# Substitutions at the interface of a minibinder with mycothiol acetyltransferase

The target is a mycothiol acetyltransferase from Bacilli, or possibly one domain of it. The site addressed by this 77-residue minibinder comprises a strand available for backbone pairing, a neighbouring helix bearing both nonpolar and charged side chains, and the surrounding loops.

Target sequence: MRSLKNDPGSFGSTYEQEATRPLENFAERIQHTKDQFTLGCFDDSNILVGIVNFARENRLKTTHKGNIYGMYIEPQFRGRGLGKTLLLALIERATKECDGLEQIHLTVVSNNESAKRLYASLGFAVYGVEPHALKFDGHYFDEDLMVLRLAKLN

Starting binder sequence: MPLSKRQVRELAEDILYDLPGSEVAHVEREGEDFALVVRLTIDGFSIPVQKDIPETVTRAQLRDVLSSLWNRVMKNH

Computed backbone of the complex, before any changes:
Amino acid sequence: MRSLKNDPGSFGSTYEQEATRPLENFAERIQHTKDQFTLGCFDDSNILVGIVNFARENRLKTTHKGNIYGMYIEPQFRGRGLGKTLLLALIERATKECDGLEQIHLTVVSNNESAKRLYASLGFAVYGVEPHALKFDGHYFDEDLMVLRLAKLN
Amino acid sequence: MPLSKRQVRELAEDILYDLPGSEVAHVEREGEDFALVVRLTIDGFSIPVQKDIPETVTRAQLRDVLSSLWNRVMKNH
Repeated sequence: MRSLKNDPGSFGSTYEQEATRPLENFAERIQHTKDQFTLGCFDDSNILVGIVNFARENRLKTTHKGNIYGMYIEPQFRGRGLGKTLLLALIERATKECDGLEQIHLTVVSNNESAKRLYASLGFAVYGVEPHALKFDGHYFDEDLMVLRLAKLN
Repeated sequence: MPLSKRQVRELAEDILYDLPGSEVAHVEREGEDFALVVRLTIDGFSIPVQKDIPETVTRAQLRDVLSSLWNRVMKNH
């Protein structure tokens, strides 16, 4: 539970909430709109093993932007390409369903090299660093700010 | 001619037959659109993905939608 339990940010409730419920009706329990949705990844026993969220910004001047958050893969299933697959599905849906979307943003702890390599492999680029973005147990963590710029024509 | 839920499901199933690892999970009407959920399966793991499909969709349009999804997510695995 690295990203949610080691990062006591505001996102932790979605995965923990869904992970403790029966898988049946997952799509019906998660509010899915064109501008806000959650994708899950399931094993062959229909157990949730990964999750990611997308939300378009809802202020008038920022609706050309969206955010990825709450990305988590159960540790025993990491290193198999599931994170990349899940993000590809998210990006495909966001670019096809969100008219006028131009940018997708995320933040990632600056020392999380594996996550940064994953995001870079999908075309995300760092555009800034938030120093002391997180404080946990007396320690500070910087976060990289990353953006994927979408094709304008579509 | 607007399609029924059954017709959208059947059309999607026909298209997905040629796209390995993809299948219709379910279809629900949401107004003048359908929520078509496609289950993509790779190496024993599945990701359900919803596509909003207008009731007036043509076969060619639906094929483009489903092929684009498949190409983005599945083709390079």

The binder meets this site with its third strand and second helix. All structures and effects on binding described here are computational predictions, not measurements. Each mutant is compared with the parent sequence, meaning the best design at that point.

## 1. L69→A

The L69→A mutant is predicted to bind far more weakly than the parent sequence. In the binder's second helix, L69 rests against target E92, whereas alanine leaves the complex without a reliable pose. A methyl group is probably too short to maintain this packing.

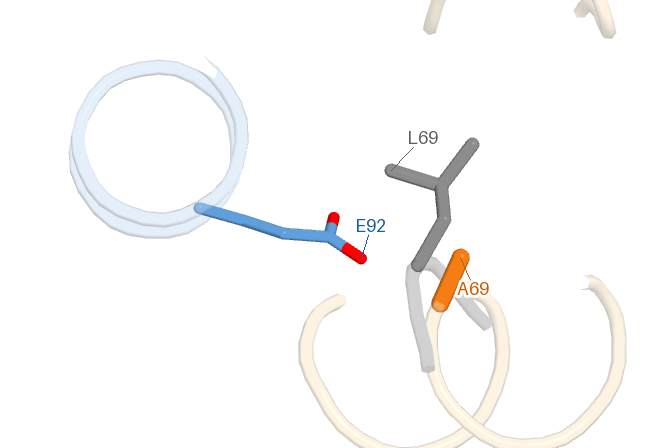
L69→A beside target E92, with the old side chain in gray, the new one in orange and the target in blue. Dashes in these pictures mark polar contacts in a single prediction; the text goes by what most predictions agree on, which may be fewer bonds.

## 2. V65→L

V65→L in the binder weakens predicted binding. Valine and leucine at this second-helix position both merely graze target E92, so the contacts do not explain the decline.

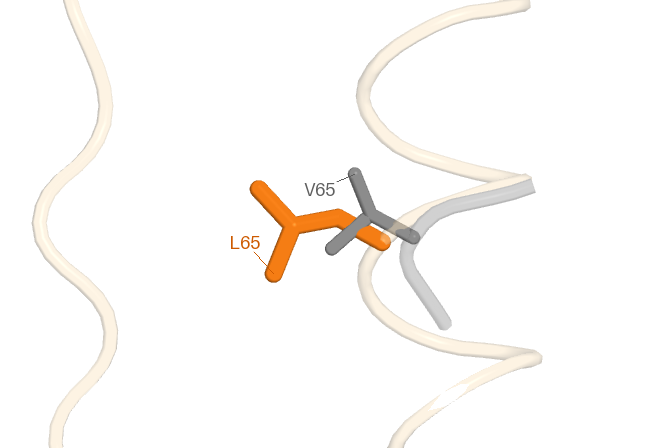
V65→L, with no target residue near enough to be drawn.

## 3. F45→L

For F45→L, the computed outcome is strongly negative for binding. F45, on the binder's third strand, nestles among target D43, V49, F77, R80 and L82. Leucine yields no dependable pose, suggesting that this partly hydrophobic pocket needs the breadth of a phenyl ring as well as a nonpolar side chain.

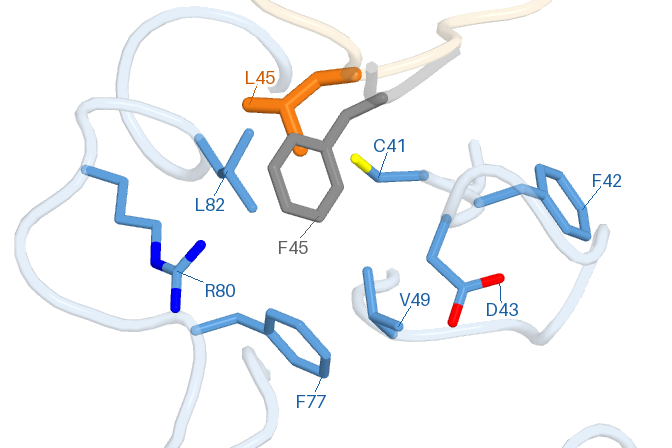
F45→L superposed on the parent pose, among target C41, D43, V49, F77, R80 and L82.

## 4. I47→N

With I47→N, the binder is expected to underperform the parent sequence by a wide margin. The third-strand isoleucine lies against target C41, T85 and L86, and the mutant cannot be placed with confidence. Burying a polar amide on this largely nonpolar patch probably costs hydrogen bonds to water that the target cannot replace.

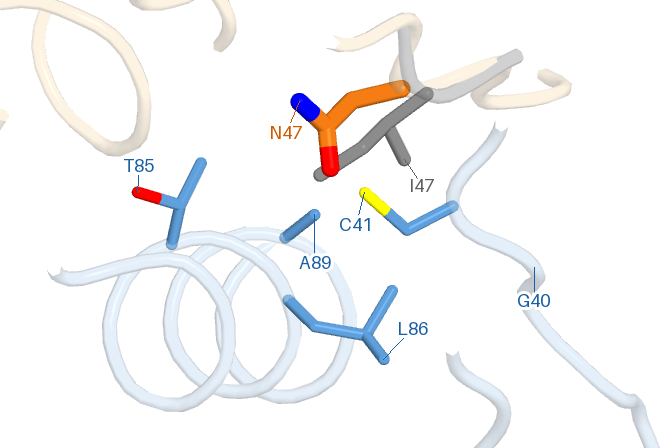
I47→N superposed on the parent pose, near target C41, T85 and L86.

## 5. V73→Q

V73→Q sends predicted binding sharply down. Valine on the binder's second helix meets target L88 and A89, while glutamine gives no credible bound arrangement. Its longer, polar side chain appears ill suited to this close hydrophobic contact between helices.

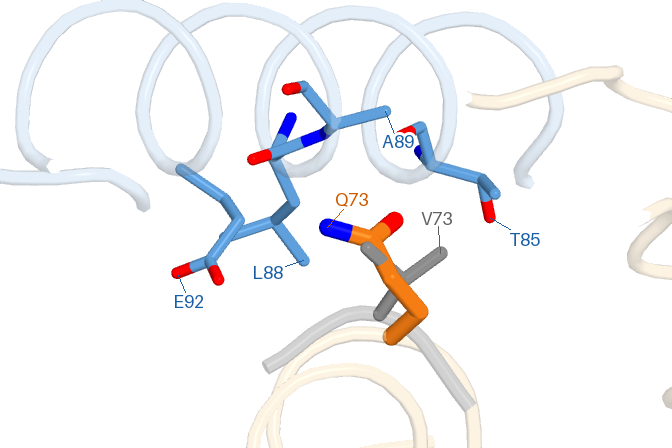
V73→Q near target T85, L88, A89 and E92.

## 6. R72→K

With R72→K installed, the design is predicted to be a superior binder. Both residues reach from the second helix to lie along target L88 and E92, so the contacts alone do not account for the gain. Lysine keeps the positive charge, and its slimmer tip may fit more easily. This mutant becomes the parent sequence.

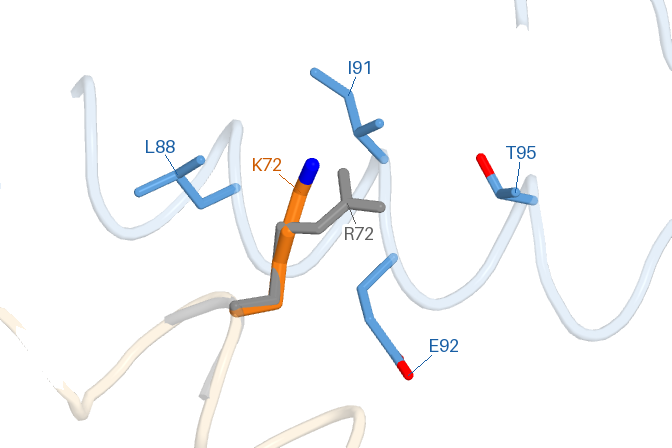
R72→K near target L88, I91, E92 and T95.

## 7. I47→W

The I47→W mutant is expected to bind much more weakly than the parent sequence. Isoleucine's packing with target C41, T85 and L86 gives way to an uncertain pose. Tryptophan is hydrophobic, but its rigid double ring is probably too large for the space between the target's strand and helix.

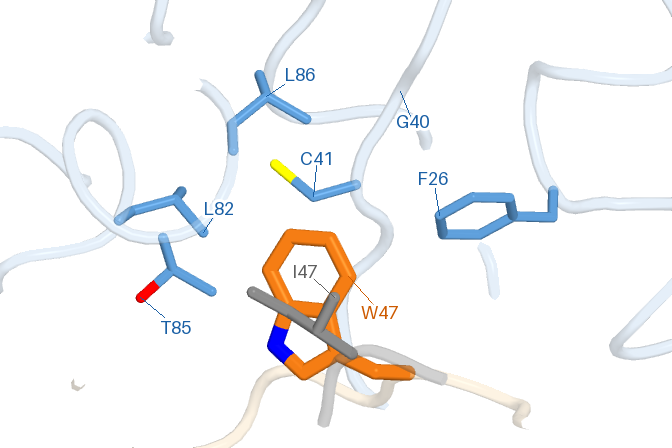
I47→W among target F26, C41, L82, T85 and L86.

## 8. S46→I

S46→I greatly weakens modelled binding. Binder S46 pairs with target F42 through a hydrogen bond between their backbones, and the mutant has no reliable pose. Isoleucine could in principle form the same bond, so its branched bulk may be what keeps the strands from pairing.

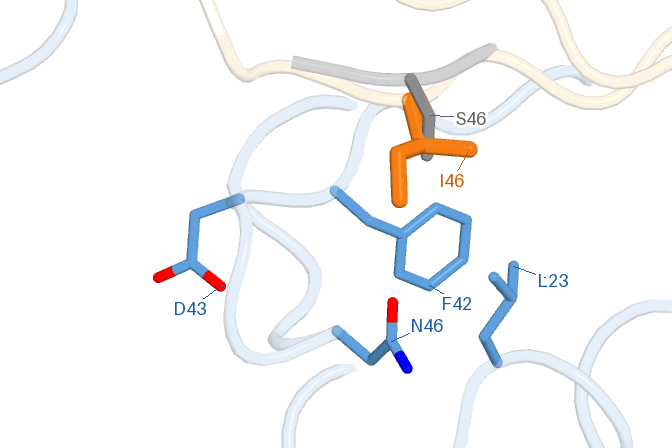
S46→I near target L23, F42, D43 and N46.

## 9. H77→N

The computed effect of H77→N on binding is strongly negative. The binder's C-terminal histidine only brushes target T85, yet with asparagine the complex is no longer well defined. So slight a contact does not explain so large a loss.

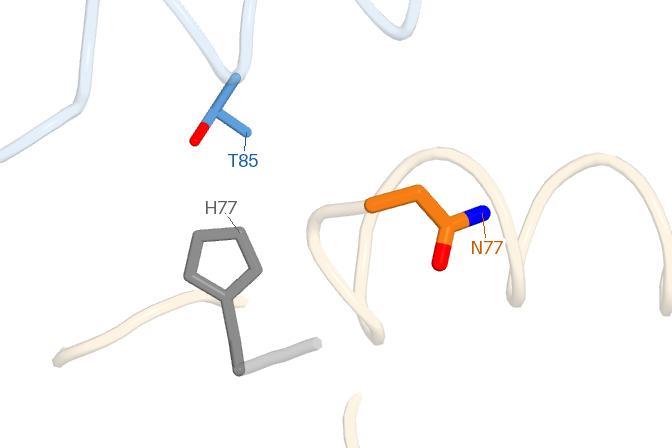
H77→N superposed on the parent pose, beside target T85.

## 10. K51→F

With K51→F, the binder is predicted to perform much like the parent sequence. The third-strand lysine forms salt bridges with target E92 and E97, whereas phenylalanine packs against target R93, K96 and E97. Binder V49 gains contact with target R93, and binder D64 forms a salt bridge with target K96. Meanwhile, binder F45 and K72 lose their packing with target R80 and L88, respectively, and binder L69 loses a backbone hydrogen bond to target E92. The gains and losses appear to cancel, and lysine is retained.

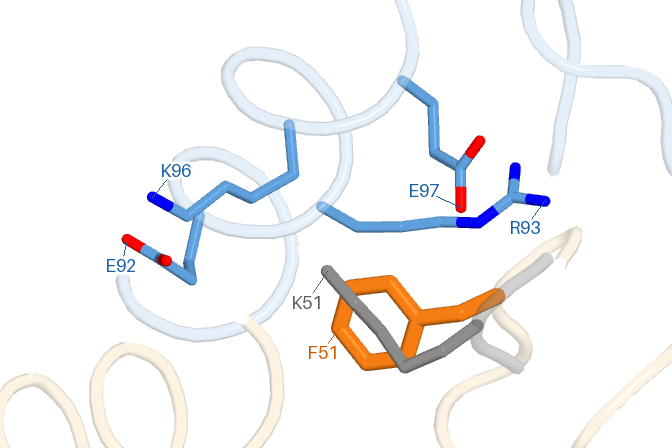
K51→F near target E92, R93, K96 and E97.

## 11. D52→T

D52→T moves predicted binding up relative to the parent sequence. The third-strand aspartate touches target K34 and makes a backbone hydrogen bond to target E97, but also brings its negative charge close to that glutamate. Threonine preserves both contacts and adds a further hydrogen bond to E97. Relief of repulsion and the new bond plausibly both contribute. The substitution joins R72→K in the parent sequence.

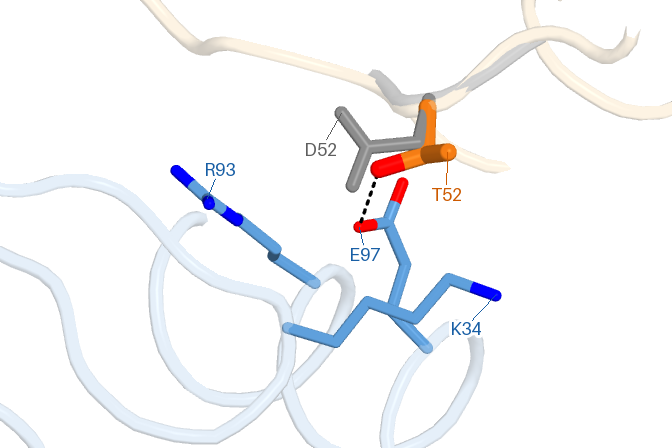
D52→T near target K34, R93 and E97.

## 12. Q50→F

With Q50→F installed, the design is expected to be a far inferior binder. This third-strand position keeps its backbone hydrogen bond to target R93, and the ring adds packing against the same residue, but the binder shifts on the target. Accommodating the ring may cost more than the added contact returns.

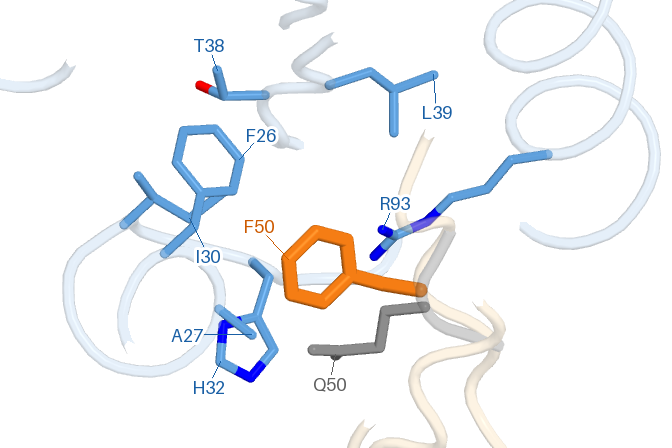
Q50→F among target F26, I30, H32, L39 and R93.

## 13. I47→Y

The I47→Y mutant is predicted to show far weaker binding than the parent sequence. Tyrosine finds no stable contact to replace those with target C41, T85 and L86. The binder also moves, and its V73 parts from target L88. Together with the asparagine and tryptophan mutants, this suggests that position 47 must be both compact and nonpolar.

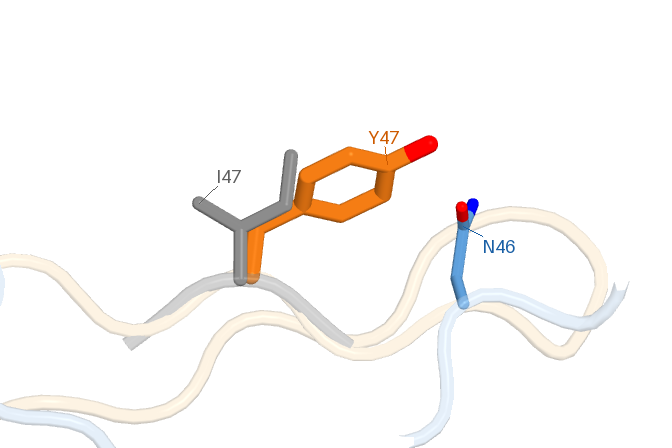
I47→Y near target N46, with the parent binder superposed on the mutant's pose.

## 14. P48→Y

P48→Y in the binder severely weakens computed binding. In the parent sequence, this third-strand proline sits against target L23 and F42, while the tyrosine mutant has no trustworthy pose. Proline's small ring may supply both a close fit and a useful restraint on the backbone.

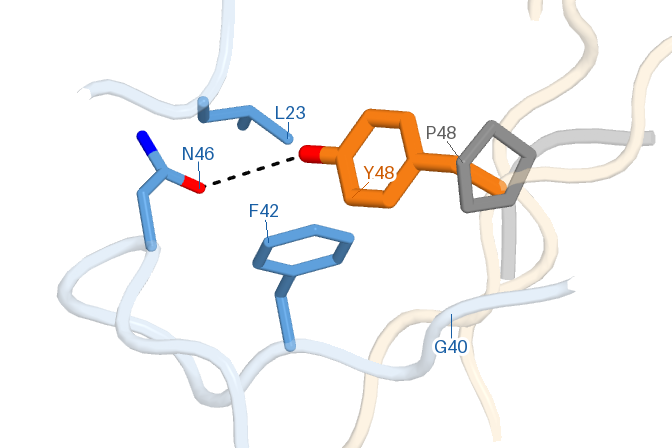
P48→Y near target L23, G40, F42 and N46.

## 15. L69→N

For L69→N, the computed outcome is heavily negative for binding. Leucine provides packing and a backbone hydrogen bond to target E92, which asparagine scarcely reaches. Binder K72 and V73 lose contact with target L88, and binder Q50 loses its bond to target R93. Binder S68 gains a hydrogen bond to target K96, and binder K72 a salt bridge to target E92, though it also nears the like charge of K96. As with alanine, the likely cause is the loss of leucine's nonpolar bulk.

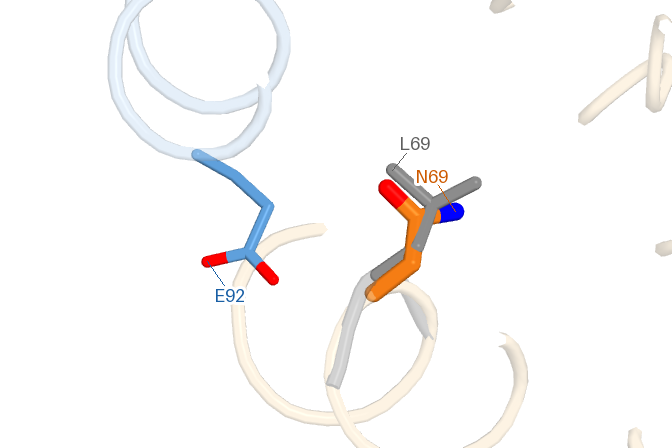
L69→N beside target E92.

## 16. V73→I

With V73→I, predicted binding falls far short of that of the parent sequence. Isoleucine keeps valine's contact with target A89 but not with L88. Binder S68 switches its hydrogen bond from target E92 to K96, and binder Q50 and L69 lose their backbone bonds to target R93 and E92, respectively. One extra carbon seems enough to disturb the seating of the helix, so size may also have counted against glutamine.

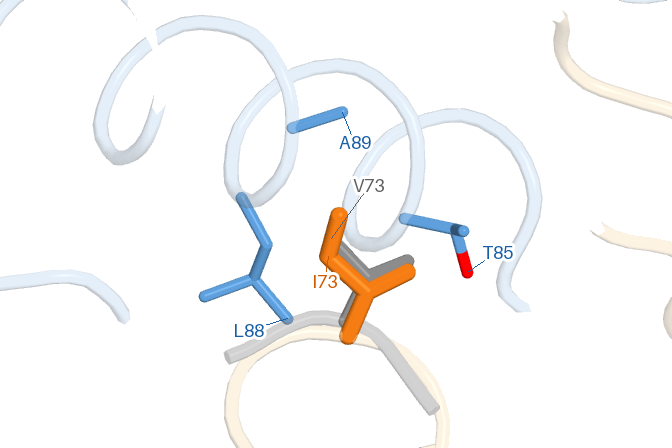
V73→I near target T85, L88 and A89.

## 17. K51→Y

K51→Y leaves predicted binding roughly flat. Tyrosine exchanges the salt bridge with target E92 for packing against target R93 and E97. Binder T52 and L69 each lose a hydrogen bond, to target E97 and E92 respectively, and binder K72 leaves target L88. As with phenylalanine, aromatic packing apparently offsets what is lost, and lysine stays.

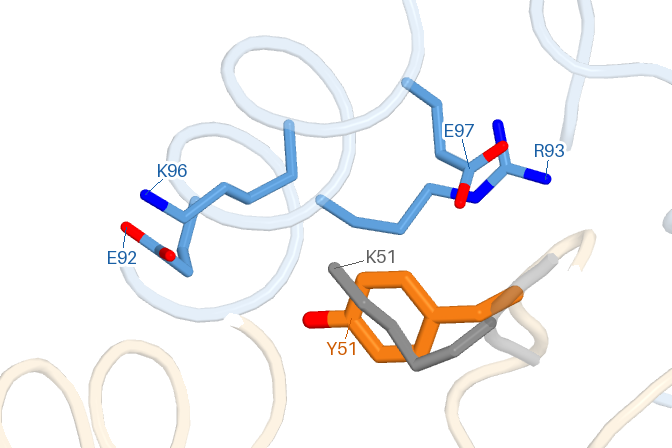
K51→Y near target E92, R93, K96 and E97.

## 18. F45→W

With F45→W installed, the design is predicted to be a much poorer binder. In the parent sequence, F45 contacts target C41, D43, V49, F77 and L82, whereas tryptophan leaves the binder's placement unresolved. Since the smaller leucine also fares badly, the pocket appears closely matched to phenylalanine.

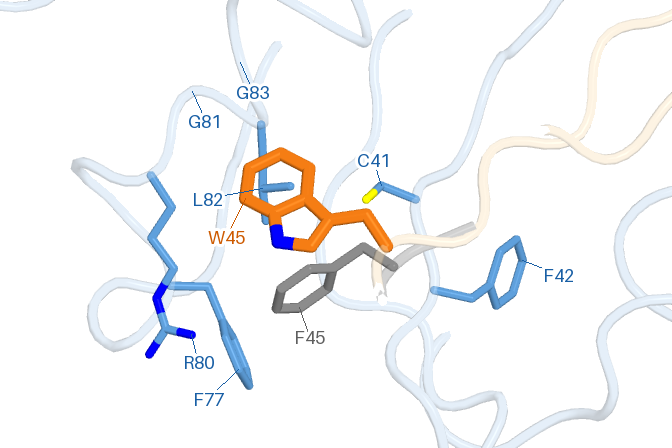
F45→W superposed on the parent pose, among target C41, F42, F77, R80 and L82.

## The final design and what the target favours

The best design carries R72→K and D52→T. It has a confidently modelled interface and is predicted to bind far better than the starting design.

Final binder sequence: MPLSKRQVRELAEDILYDLPGSEVAHVEREGEDFALVVRLTIDGFSIPVQKTIPETVTRAQLRDVLSSLWNKVMKNH

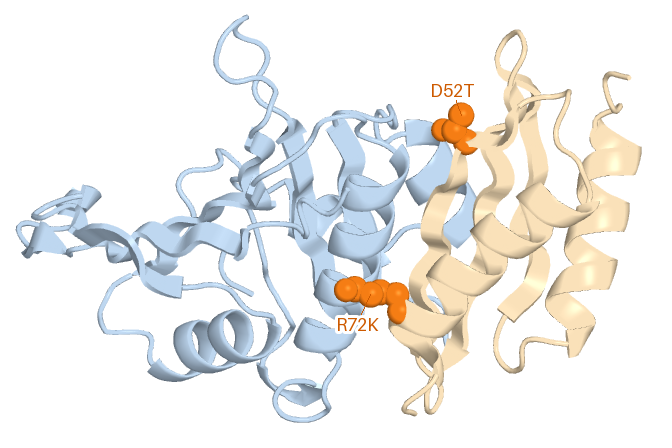
The final complex, with the target in pale blue, the binder in pale orange and the substituted side chains as orange spheres.

The predictions favour a binder whose G44 and S46 pair with the backbone of target D44 and F42, supported by closely fitted nonpolar side chains. On the binder's strand, these are phenylalanine at 45 for the pocket around target F77 and L82, isoleucine at 47 for target C41, T85 and L86, and proline at 48 for target L23 and F42. On its helix, they are leucine at 69 against target E92 and valine at 73 against target L88 and A89.

Among the binder's polar positions, the predictions prefer lysine to arginine at 72, and a neutral hydrogen-bonding threonine to an acid at 52, beside target E97. Position 51 accepts lysine, phenylalanine or tyrosine about equally. The changes to avoid are added bulk at 45 through 48, 50 and 73, smaller side chains at 45 and 69, and polar amides at 47, 69 and 73. Binder V65 and H77 are also preferred over the replacements tried, although their marginal contacts do not reveal why.